The starting design is a nanobody modelled against ribonuclease HII from Mesomycoplasma ovipneumoniae, which it meets with its CDR2 and CDR3 loops. Structures and effects on binding here are informed guesses from computation, and none has been measured.

The target: MNTPTILYKENMFKLNIEDTLTQYNKILGIDEAGRDCCVRPLVVAGVVLPKNFKSDLINDSKKLLESKREKAYELIIQNAIEYKIEFASAEYVDEFNPKQATRNLMNKIVKEFNDIDLIITDFEPVTSTNIKQLNLIKGDSQSLNVAAASILAKVARD

The starting nanobody: QVQLQESGGGLVQPGGSLRLSCAASGLTFSDYAMGWFRQAPGKEREFVAMIIVAIDHTDYADSVKGRFTISRDNGKNTVYLQMDSLKPEDTAVYYCAARQYLGGDFSRSEYYDSWGQGTQVTVSS

Here is the predicted structure of the unmutated complex.
Amino acid sequence: MNTPTILYKENMFKLNIEDTLTQYNKILGIDEAGRDCCVRPLVVAGVVLPKNFKSDLINDSKKLLESKREKAYELIIQNAIEYKIEFASAEYVDEFNPKQATRNLMNKIVKEFNDIDLIITDFEPVTSTNIKQLNLIKGDSQSLNVAAASILAKVARD
Amino acid sequence: QVQLQESGGGLVQPGGSLRLSCAASGLTFSDYAMGWFRQAPGKEREFVAMIIVAIDHTDYADSVKGRFTISRDNGKNTVYLQMDSLKPEDTAVYYCAARQYLGGDFSRSEYYDSWGQGTQVTVSS
């Protein structure tokens, strides 16, 4: 009898939630970069990848070396059905605190996509839409599309 | 602390129906995936059904598709398993389970972090 356990190891952080969500045709993953202490500007990215797309290079976006992250960026823009990147200046973030600025950009970026069936985020909800959402704890470790968005945001910010 | 309590098990004749309930507490229900597993004597615990609560996404083991239906009531923090057209091979202890991280295979019992005590379902002629 297997004892149930939450595993906070690399095999638990597989980027495969989209494989379970087969009834959704166009899944938008959203993530931001620049919420780190002392980091500006703020960047939010949205990515729609093809159904059944797989990539080992994207699977661990938080542990990628800078050179591999840039390679993953190129892979994402070459294969994405649709992607968008939005920036907020330091002045904008100062005017709206970082949390509110992030929410504003996420709400803006969703409106730039068409016919989205499901939105997946890294915890933060999109507040201006009725589209179904999955706001995953550590979403960039569970969703390929969110991980791809995270890579786009980080590379674009740098 | 997450707590899960199953109810609704019992003895039923082949072709009959039962509805199992799993009341959950100590969690934000919409953050979880909920699952039903079962274990017959001398066998390993096997996957039956799952639901991702936030988006109402369901899946089933092949052996129960078309006969079992998982559902939920967010107001009661409760998951249900409606079991129709029951067969003797459905005889088992049925366990409710919950997981917060949704990566990985939903049929793997080791990925679920909270478990109920189980409820016995017996299908006999």
């Amino acid at each position: 009898m297997n004892t149930p356990t939450i595993l906070y190891k690399e095999n638990m952080f597989k980027l495969n939630i989209e494989d379970t969500l087969t009834q959704y045709n166009k899944i938008l993953g959203i993530d931001e970069a620049g919420r780190d202490c002392c980091v500006r500007p703020l960047v939010v990215a949205g990515v729609v990848l093809p159904k059944n797309f797989k990539s080992d290079l994207i699977n661990d976006s938080k542990k990628l070396l800078e050179s591999k992250r840039e390679k993953a960026y190129e892979l994402i823009i070459q294969n994405a059905i649709e992607y968008k990147i939005e920036f907020a200046s330091a002045e904008y973030v100062d005017e709206f605190n970082p949390k509110q600025a992030t929410r504003n950009l996420m709400n803006k970026i969703v409106k730039e996509f068409n016919d989205i069936d499901l939105i997946i985020t890294d915890f933060e909800p999109v507040t201006s839409t009725n589209i179904k959402q999955l706001n995953l704890i550590k979403g960039d470790s569970q969703s390929l599309n969110v991980a791809a968005a995270s890579i786009l945001a980080k590379v674009a910010r740098d | 602390q997450v707590q899960l309590q199953e109810s609704g098990g019992g003895l039923v004749q082949p072709g009959g129906s039962l509805r199992l309930s799993c009341a959950a507490s100590g969690l934000t229900f919409s953050d979880y995936a909920m699952g039903w597993f079962r274990q017959a004597p001398g066998k390993e615990r096997e996957f039956v059904a799952m639901i991702i609560v936030a988006i109402d996404h369901t899946d089933y083991a092949d052996s129960v598709k078309g006969r079992f239906t998982i559902s939920r009531d967010n107001g009661k923090n409760t998951v249900y398993l409606q079991m129709d057209s029951l067969k003797p091979e459905d005889t088992a202890v049925y366990y409710c389970a919950a997981r917060q991280y949704l990566g990985g295979d939903f049929s793997r019992s080791e990925y679920y972090d909270s478990w109920g005590q189980g409820t016995q379902v017996t299908v006999s002629s």

Numbering runs sequentially along each chain, with no antibody scheme. In CDR2, Ile55 lies against the target's strand residue Leu134, and His57 sits by the target's Thr20, Leu21 and Gln23. In CDR3, Gln100 and Tyr101 meet the target's Ile137, while the backbone of residues 102 to 104 hydrogen-bonds to the target's Gln142 and Asn16. Each trial mutates the baseline, the best nanobody so far.

Trial 1 changes Leu102 to Lys and Asp113 to Tyr, both in CDR3. Leu102 rests against the target's Ile17, Leu134 and Leu136, whereas Asp113 has no stable contact. The pair is expected to weaken binding greatly. No reliable binding mode emerges, plausibly because a charge suits this hydrophobic patch poorly, though Tyr113 may contribute.

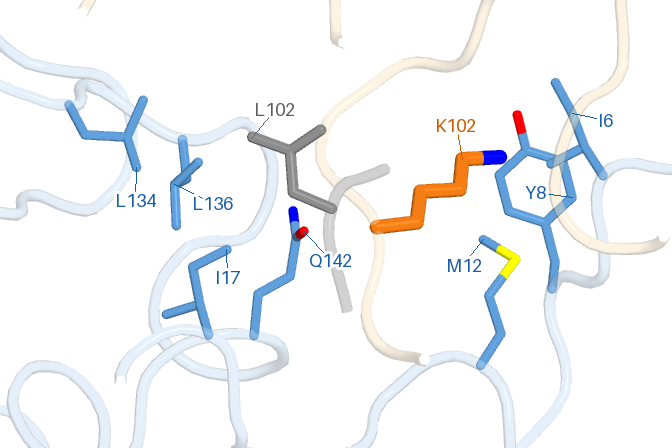
Leu102 to Lys, laid onto the baseline pose near the target's Ile17, Leu134 and Leu136, with the old side chain gray, the new one orange and target residues blue. Dashes in these pictures mark polar contacts in a single prediction; the discussion ignores those that don't recur across predictions.

Trial 2 makes Leu102 to Met, on the same patch, and Glu110 to Pro, at a CDR3 position with no lasting contact. Compared with the baseline, this is predicted to reduce affinity sharply, and the placement becomes uncertain. Methionine is hydrophobic too, so leucine's branched shape may matter, or proline may distort the loop.

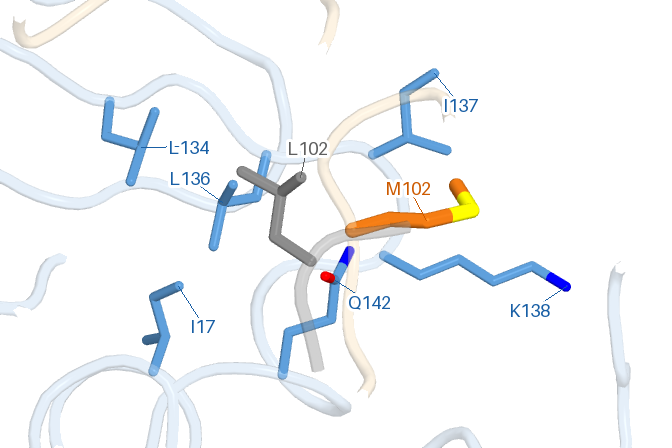
Leu102 to Met, overlaid on the baseline pose by the target's Ile17, Leu134 and Leu136.

Trial 3 is His57 to Arg. The histidine lies against the target's Thr20 and Leu21 and hydrogen-bonds to Gln23. After this mutation, the predicted affinity is much lower, with no dependable pose. A long, charged side chain probably cannot reproduce the fit of the compact ring.

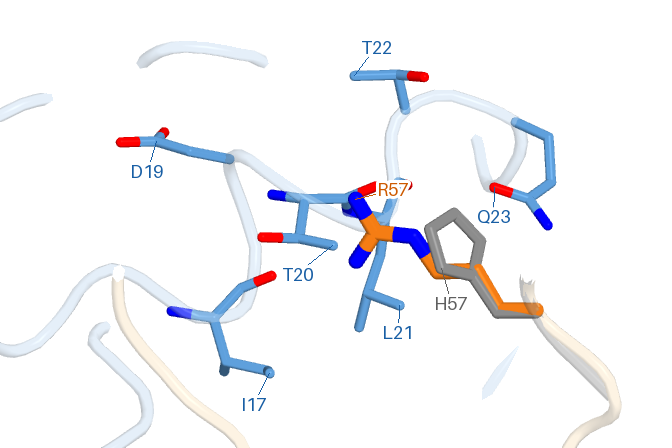
His57 to Arg, overlaid on the baseline pose by the target's Thr20, Leu21 and Gln23.

Trial 4 changes His57 to Thr, replacing the same ring and its bond to the target's Gln23. This is expected to weaken binding severely, and the nanobody finds no settled position. Threonine can form hydrogen bonds but may be too short to make this one.

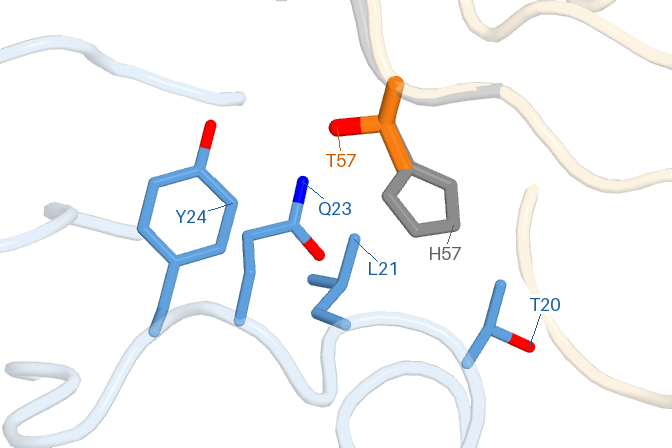
His57 to Thr, overlaid on the baseline pose by the target's Thr20, Leu21 and Gln23.

Trial 5 combines Ala54 to Pro in CDR2 with Phe106 to Leu in CDR3. Ala54 grazes the target's Gln133 and Leu134, and Phe106 leans on its Thr20. Relative to the baseline, the pair is predicted to cut affinity heavily, leaving the pose in doubt. Proline might bend the backbone beside the nanobody's Ile55, but the two effects cannot be separated here.

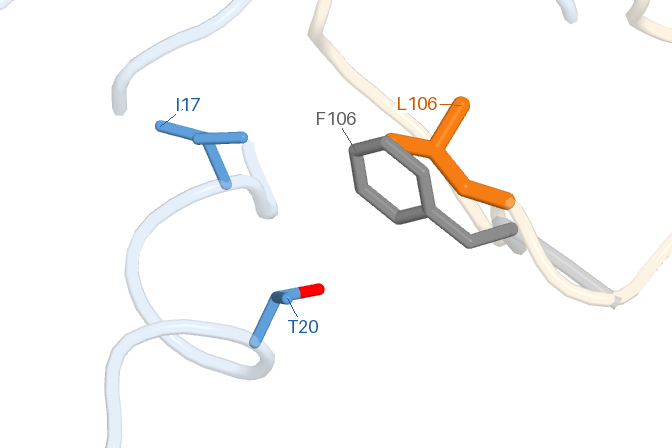
Phe106 to Leu, overlaid on the baseline pose by the target's Ile17 and Thr20.

Trial 6 makes Tyr112 to Leu and Asp113 to Ser, at CDR3 positions that keep no regular contact with the target. After these mutations, the predicted affinity is lower, and no trustworthy pose results. The contacts do not explain this; the residues may help shape the loop.

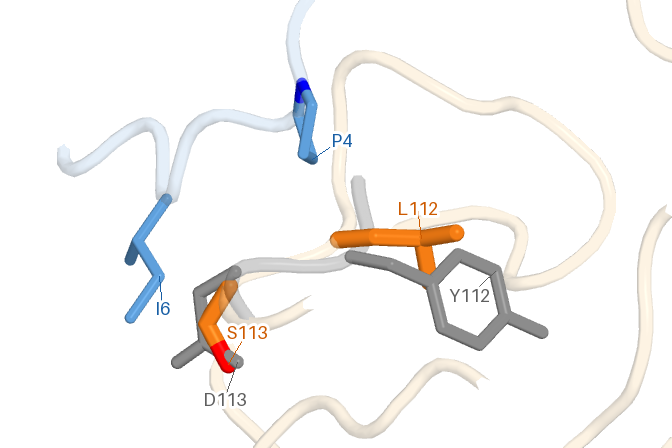
Tyr112 to Leu and Asp113 to Ser, overlaid on the baseline pose with the target's Pro4 and Ile6.

Trial 7 pairs Leu102 to Asp, on the target's hydrophobic patch, with Ser109 to Thr, at a CDR3 position without a persistent contact. This is expected to weaken binding greatly, and the placement is unresolved. Burying a carboxylate among nonpolar side chains is costly, so Asp102 is the likelier cause.

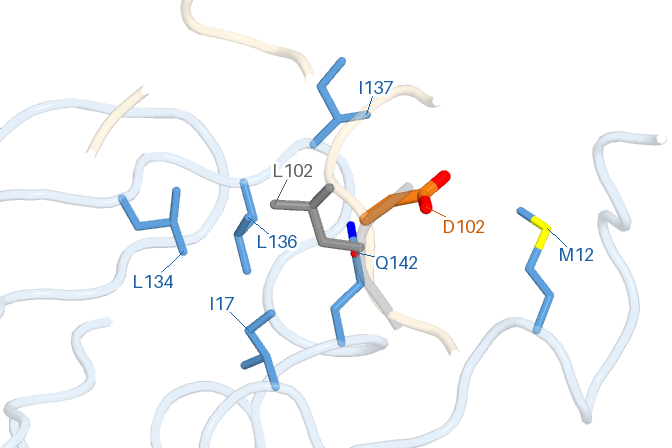
Leu102 to Asp, overlaid on the baseline pose by the target's Ile17, Leu134 and Leu136.

Trial 8 is Gly103 to Asp in CDR3. The glycine offers only a backbone hydrogen bond to the target's Gln142. Compared with the baseline, the mutation is predicted to enhance affinity greatly. Aspartate keeps that bond and settles against the target's Phe13 and Gln142. It probably fills vacant space and steadies the loop, and being the only change, it earns the credit. This becomes the baseline.

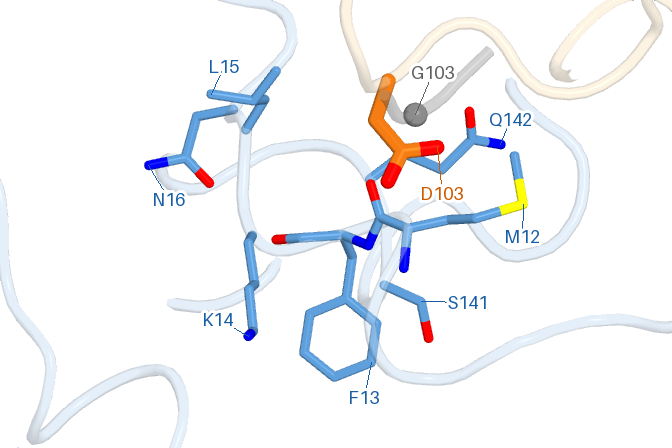
Gly103 to Asp, with the target's Phe13, Lys14, Leu15 and Gln142.

Trial 9 makes His57 to Gln and Tyr101 to His. His57 now hydrogen-bonds to the target's Thr20 backbone as well as Gln23, and Tyr101 lies against the target's Ile137 and Gln142. After these mutations, the predicted affinity is far lower, with no convincing binding mode. Both replacements keep some polar character, which suggests that size and shape count at one or both sites.

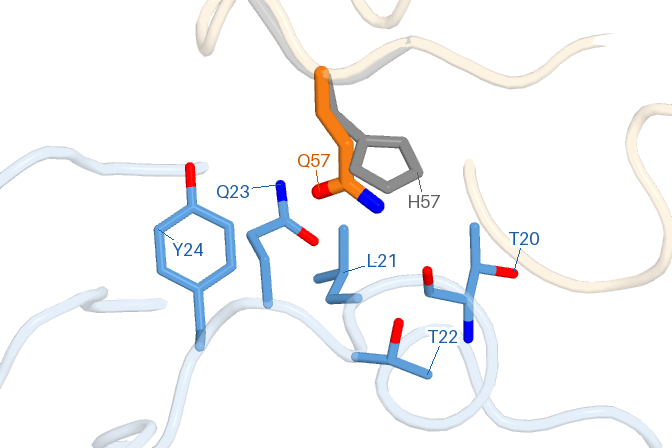
His57 to Gln, overlaid on the baseline pose by the target's Thr20, Leu21 and Gln23.

Trial 10 changes Asp103 to Ser and Gly104 to Ala. Asp103 sits against the target's Phe13 and Gln142, while Gly104 just brushes its Met12. The pair is expected to weaken binding. Ser103 hydrogen-bonds to the target's backbone at Met12 and Lys14 and keeps Gln142, but loses Phe13. Ala104 rests on Met12, with a backbone bond to Asn16. The new bonds apparently do not repay the loss of aspartate's fit or glycine's flexibility.

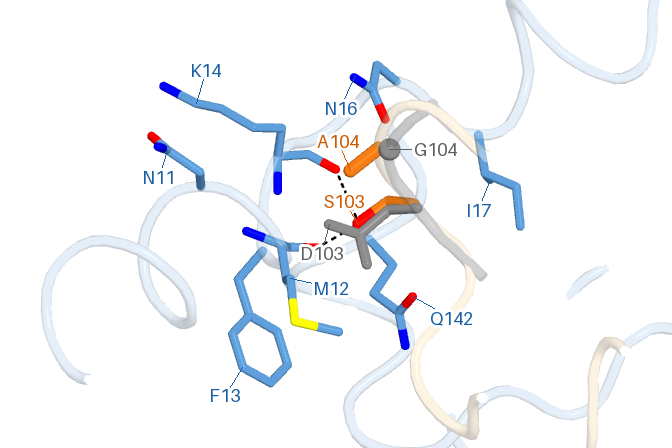
Asp103 to Ser and Gly104 to Ala, with the target's Met12, Phe13, Lys14, Asn16 and Gln142.

Trial 11 joins His57 to Asn, at the contact with the target's Thr20, Leu21 and Gln23, to Asp113 to Gly, which has no firm contact to give up. Against the baseline, this is predicted to reduce affinity steeply, and the pose is unreliable. An amide may mimic a histidine nitrogen without supplying the ring's surface, though Gly113 could also loosen CDR3.

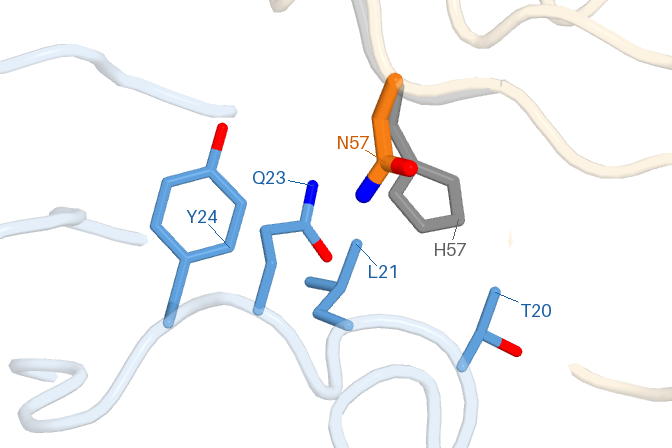
His57 to Asn, overlaid on the baseline pose by the target's Thr20, Leu21 and Gln23.

Trial 12 makes Asp31 to Phe in CDR1 and Arg108 to Glu in CDR3. Neither original residue holds a contact with the target. After these mutations, the predicted affinity is higher. Phe31 nestles against the target's Phe123, Asn135 and Ile137, while Glu108 stays free and His57 loses its bond to the target's Thr20 backbone. The new, largely hydrophobic contact is the likely source of the gain, although it is not tested alone. Both mutations are carried forward.

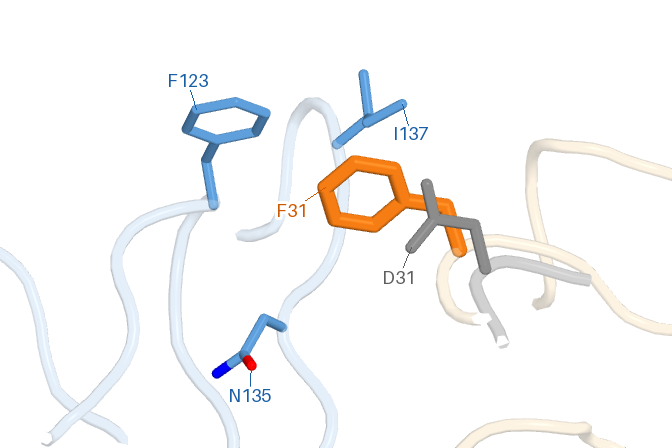
Asp31 to Phe, with the target's Phe123, Asn135 and Ile137.

Trial 13 combines Ser30 to Asn in CDR1 with Phe106 to Leu. Ser30 has no consistent partner, and Phe106 leans on the target's Thr20. The pair is expected to improve binding. Asn30 remains out of contact and Leu106 only skims Thr20, so the contacts offer no explanation. Leucine is evidently acceptable here, which points to Pro54 as the problem in trial 5, though the background differs. Both mutations join the baseline.

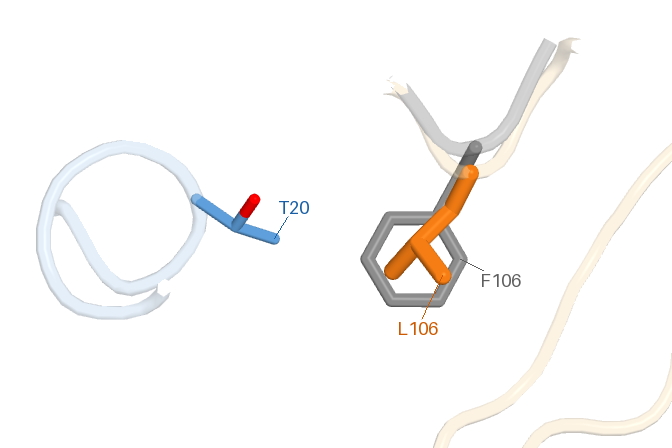
Phe106 to Leu, with the target's Thr20.

Trial 14 makes Tyr101 to Asn and Tyr111 to Arg in CDR3. In this baseline, Tyr101 contacts the target's Tyr8, Phe13, Ile137 and Gln142, and Tyr111 its Tyr8 and Met12. Compared with the baseline, the pair is predicted to reduce affinity drastically. Asn101 scarcely reaches Gln142, Arg111 disengages, and Asp103 loses the target's Phe13, Ile17 and Lys14 backbone. Ile55 and His57 gain contact with the target's Leu21, but that does not compensate. The rings probably both cover hydrophobic surface and hold Asp103 in place.

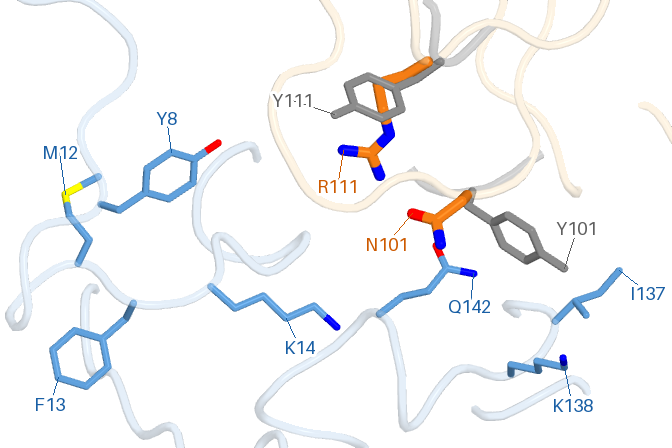
Tyr101 to Asn and Tyr111 to Arg, with the target's Tyr8, Met12, Phe13, Ile137 and Gln142.

Trial 15 is His57 to Val. Here the histidine touches the target's Thr20 and hydrogen-bonds to Gln23. After this mutation, the predicted affinity is lower. Valine rests on the target's Leu21 instead, and Ile55 loses a backbone bond to the target's Lys132. As with the other replacements, the likely lesson is that this site suits histidine's combination of a flat ring and hydrogen bonding.

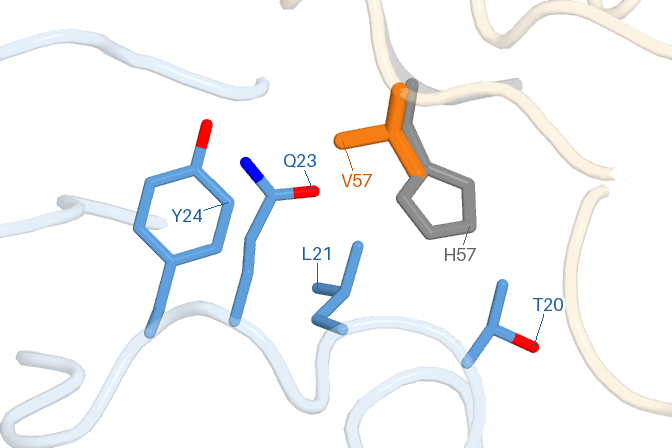
His57 to Val, with the target's Thr20, Leu21 and Gln23.

Trial 16 changes Gly104 to Tyr and Glu110 to Met. Gly104 makes a backbone hydrogen bond to the target's Asn16, and Glu110 lightly touches its Ile6. The pair is expected to weaken binding greatly. Tyr104 spreads over the target's Tyr8, Met12, Phe13 and Lys14 and bonds to the Met12 backbone, while Met110 meets Ile6. However, the bond to Asn16 disappears, as does Asp103's backbone bond to the target's Gln142. The bulky ring probably displaces the loop, so more contact need not mean a better fit.

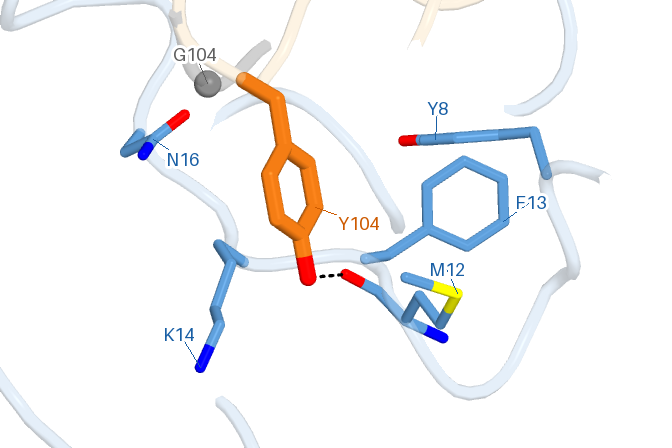
Gly104 to Tyr, with the target's Tyr8, Met12, Phe13, Lys14 and Asn16.

The best design overall comes from trial 13 and carries Ser30 to Asn, Asp31 to Phe, Gly103 to Asp, Phe106 to Leu and Arg108 to Glu. It is predicted to bind far better than the start, with a confidently modelled interface.

Its sequence: QVQLQESGGGLVQPGGSLRLSCAASGLTFNFYAMGWFRQAPGKEREFVAMIIVAIDHTDYADSVKGRFTISRDNGKNTVYLQMDSLKPEDTAVYYCAARQYLDGDLSESEYYDSWGQGTQVTVSS

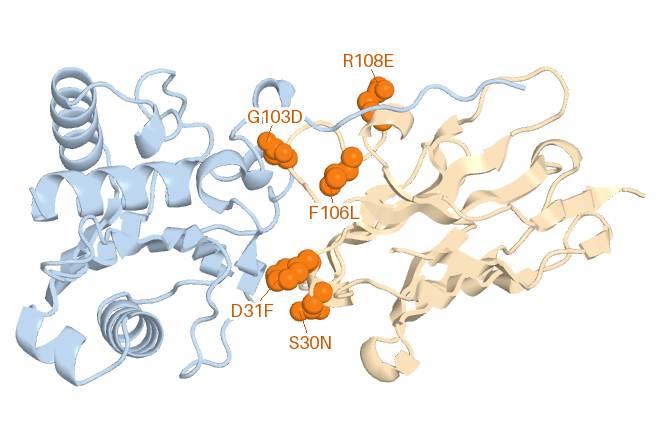
The final complex, with the target pale blue, the nanobody pale orange and side chains that differ from the start as orange spheres.

For this target, the predictions favor an interface centered on nanobody residues 101 to 104. They favor a large aromatic at 101, supported by Tyr111, over the surface around the target's Tyr8 and Phe13, and leucine at 102 against its Ile17 and Leu136. The clearest gain is aspartate at 103, which in the final model hydrogen-bonds to the target's Tyr8 and the backbone of Lys14 and Leu15. Glycine at 104 appears to leave room for the loop's backbone bonds to the target's Asn16 and Gln142.

Around this core, the predictions favor histidine at 57 facing the target's Gln23, and phenylalanine at 31 on its Phe123 and Ile137. Ile55 and Gln100 also make contact but are never varied. The changes to avoid are replacing His57 and, on the evidence of paired mutations, putting charge at 102, bulk at 104, smaller polar residues at 101 or proline at 54 or 110.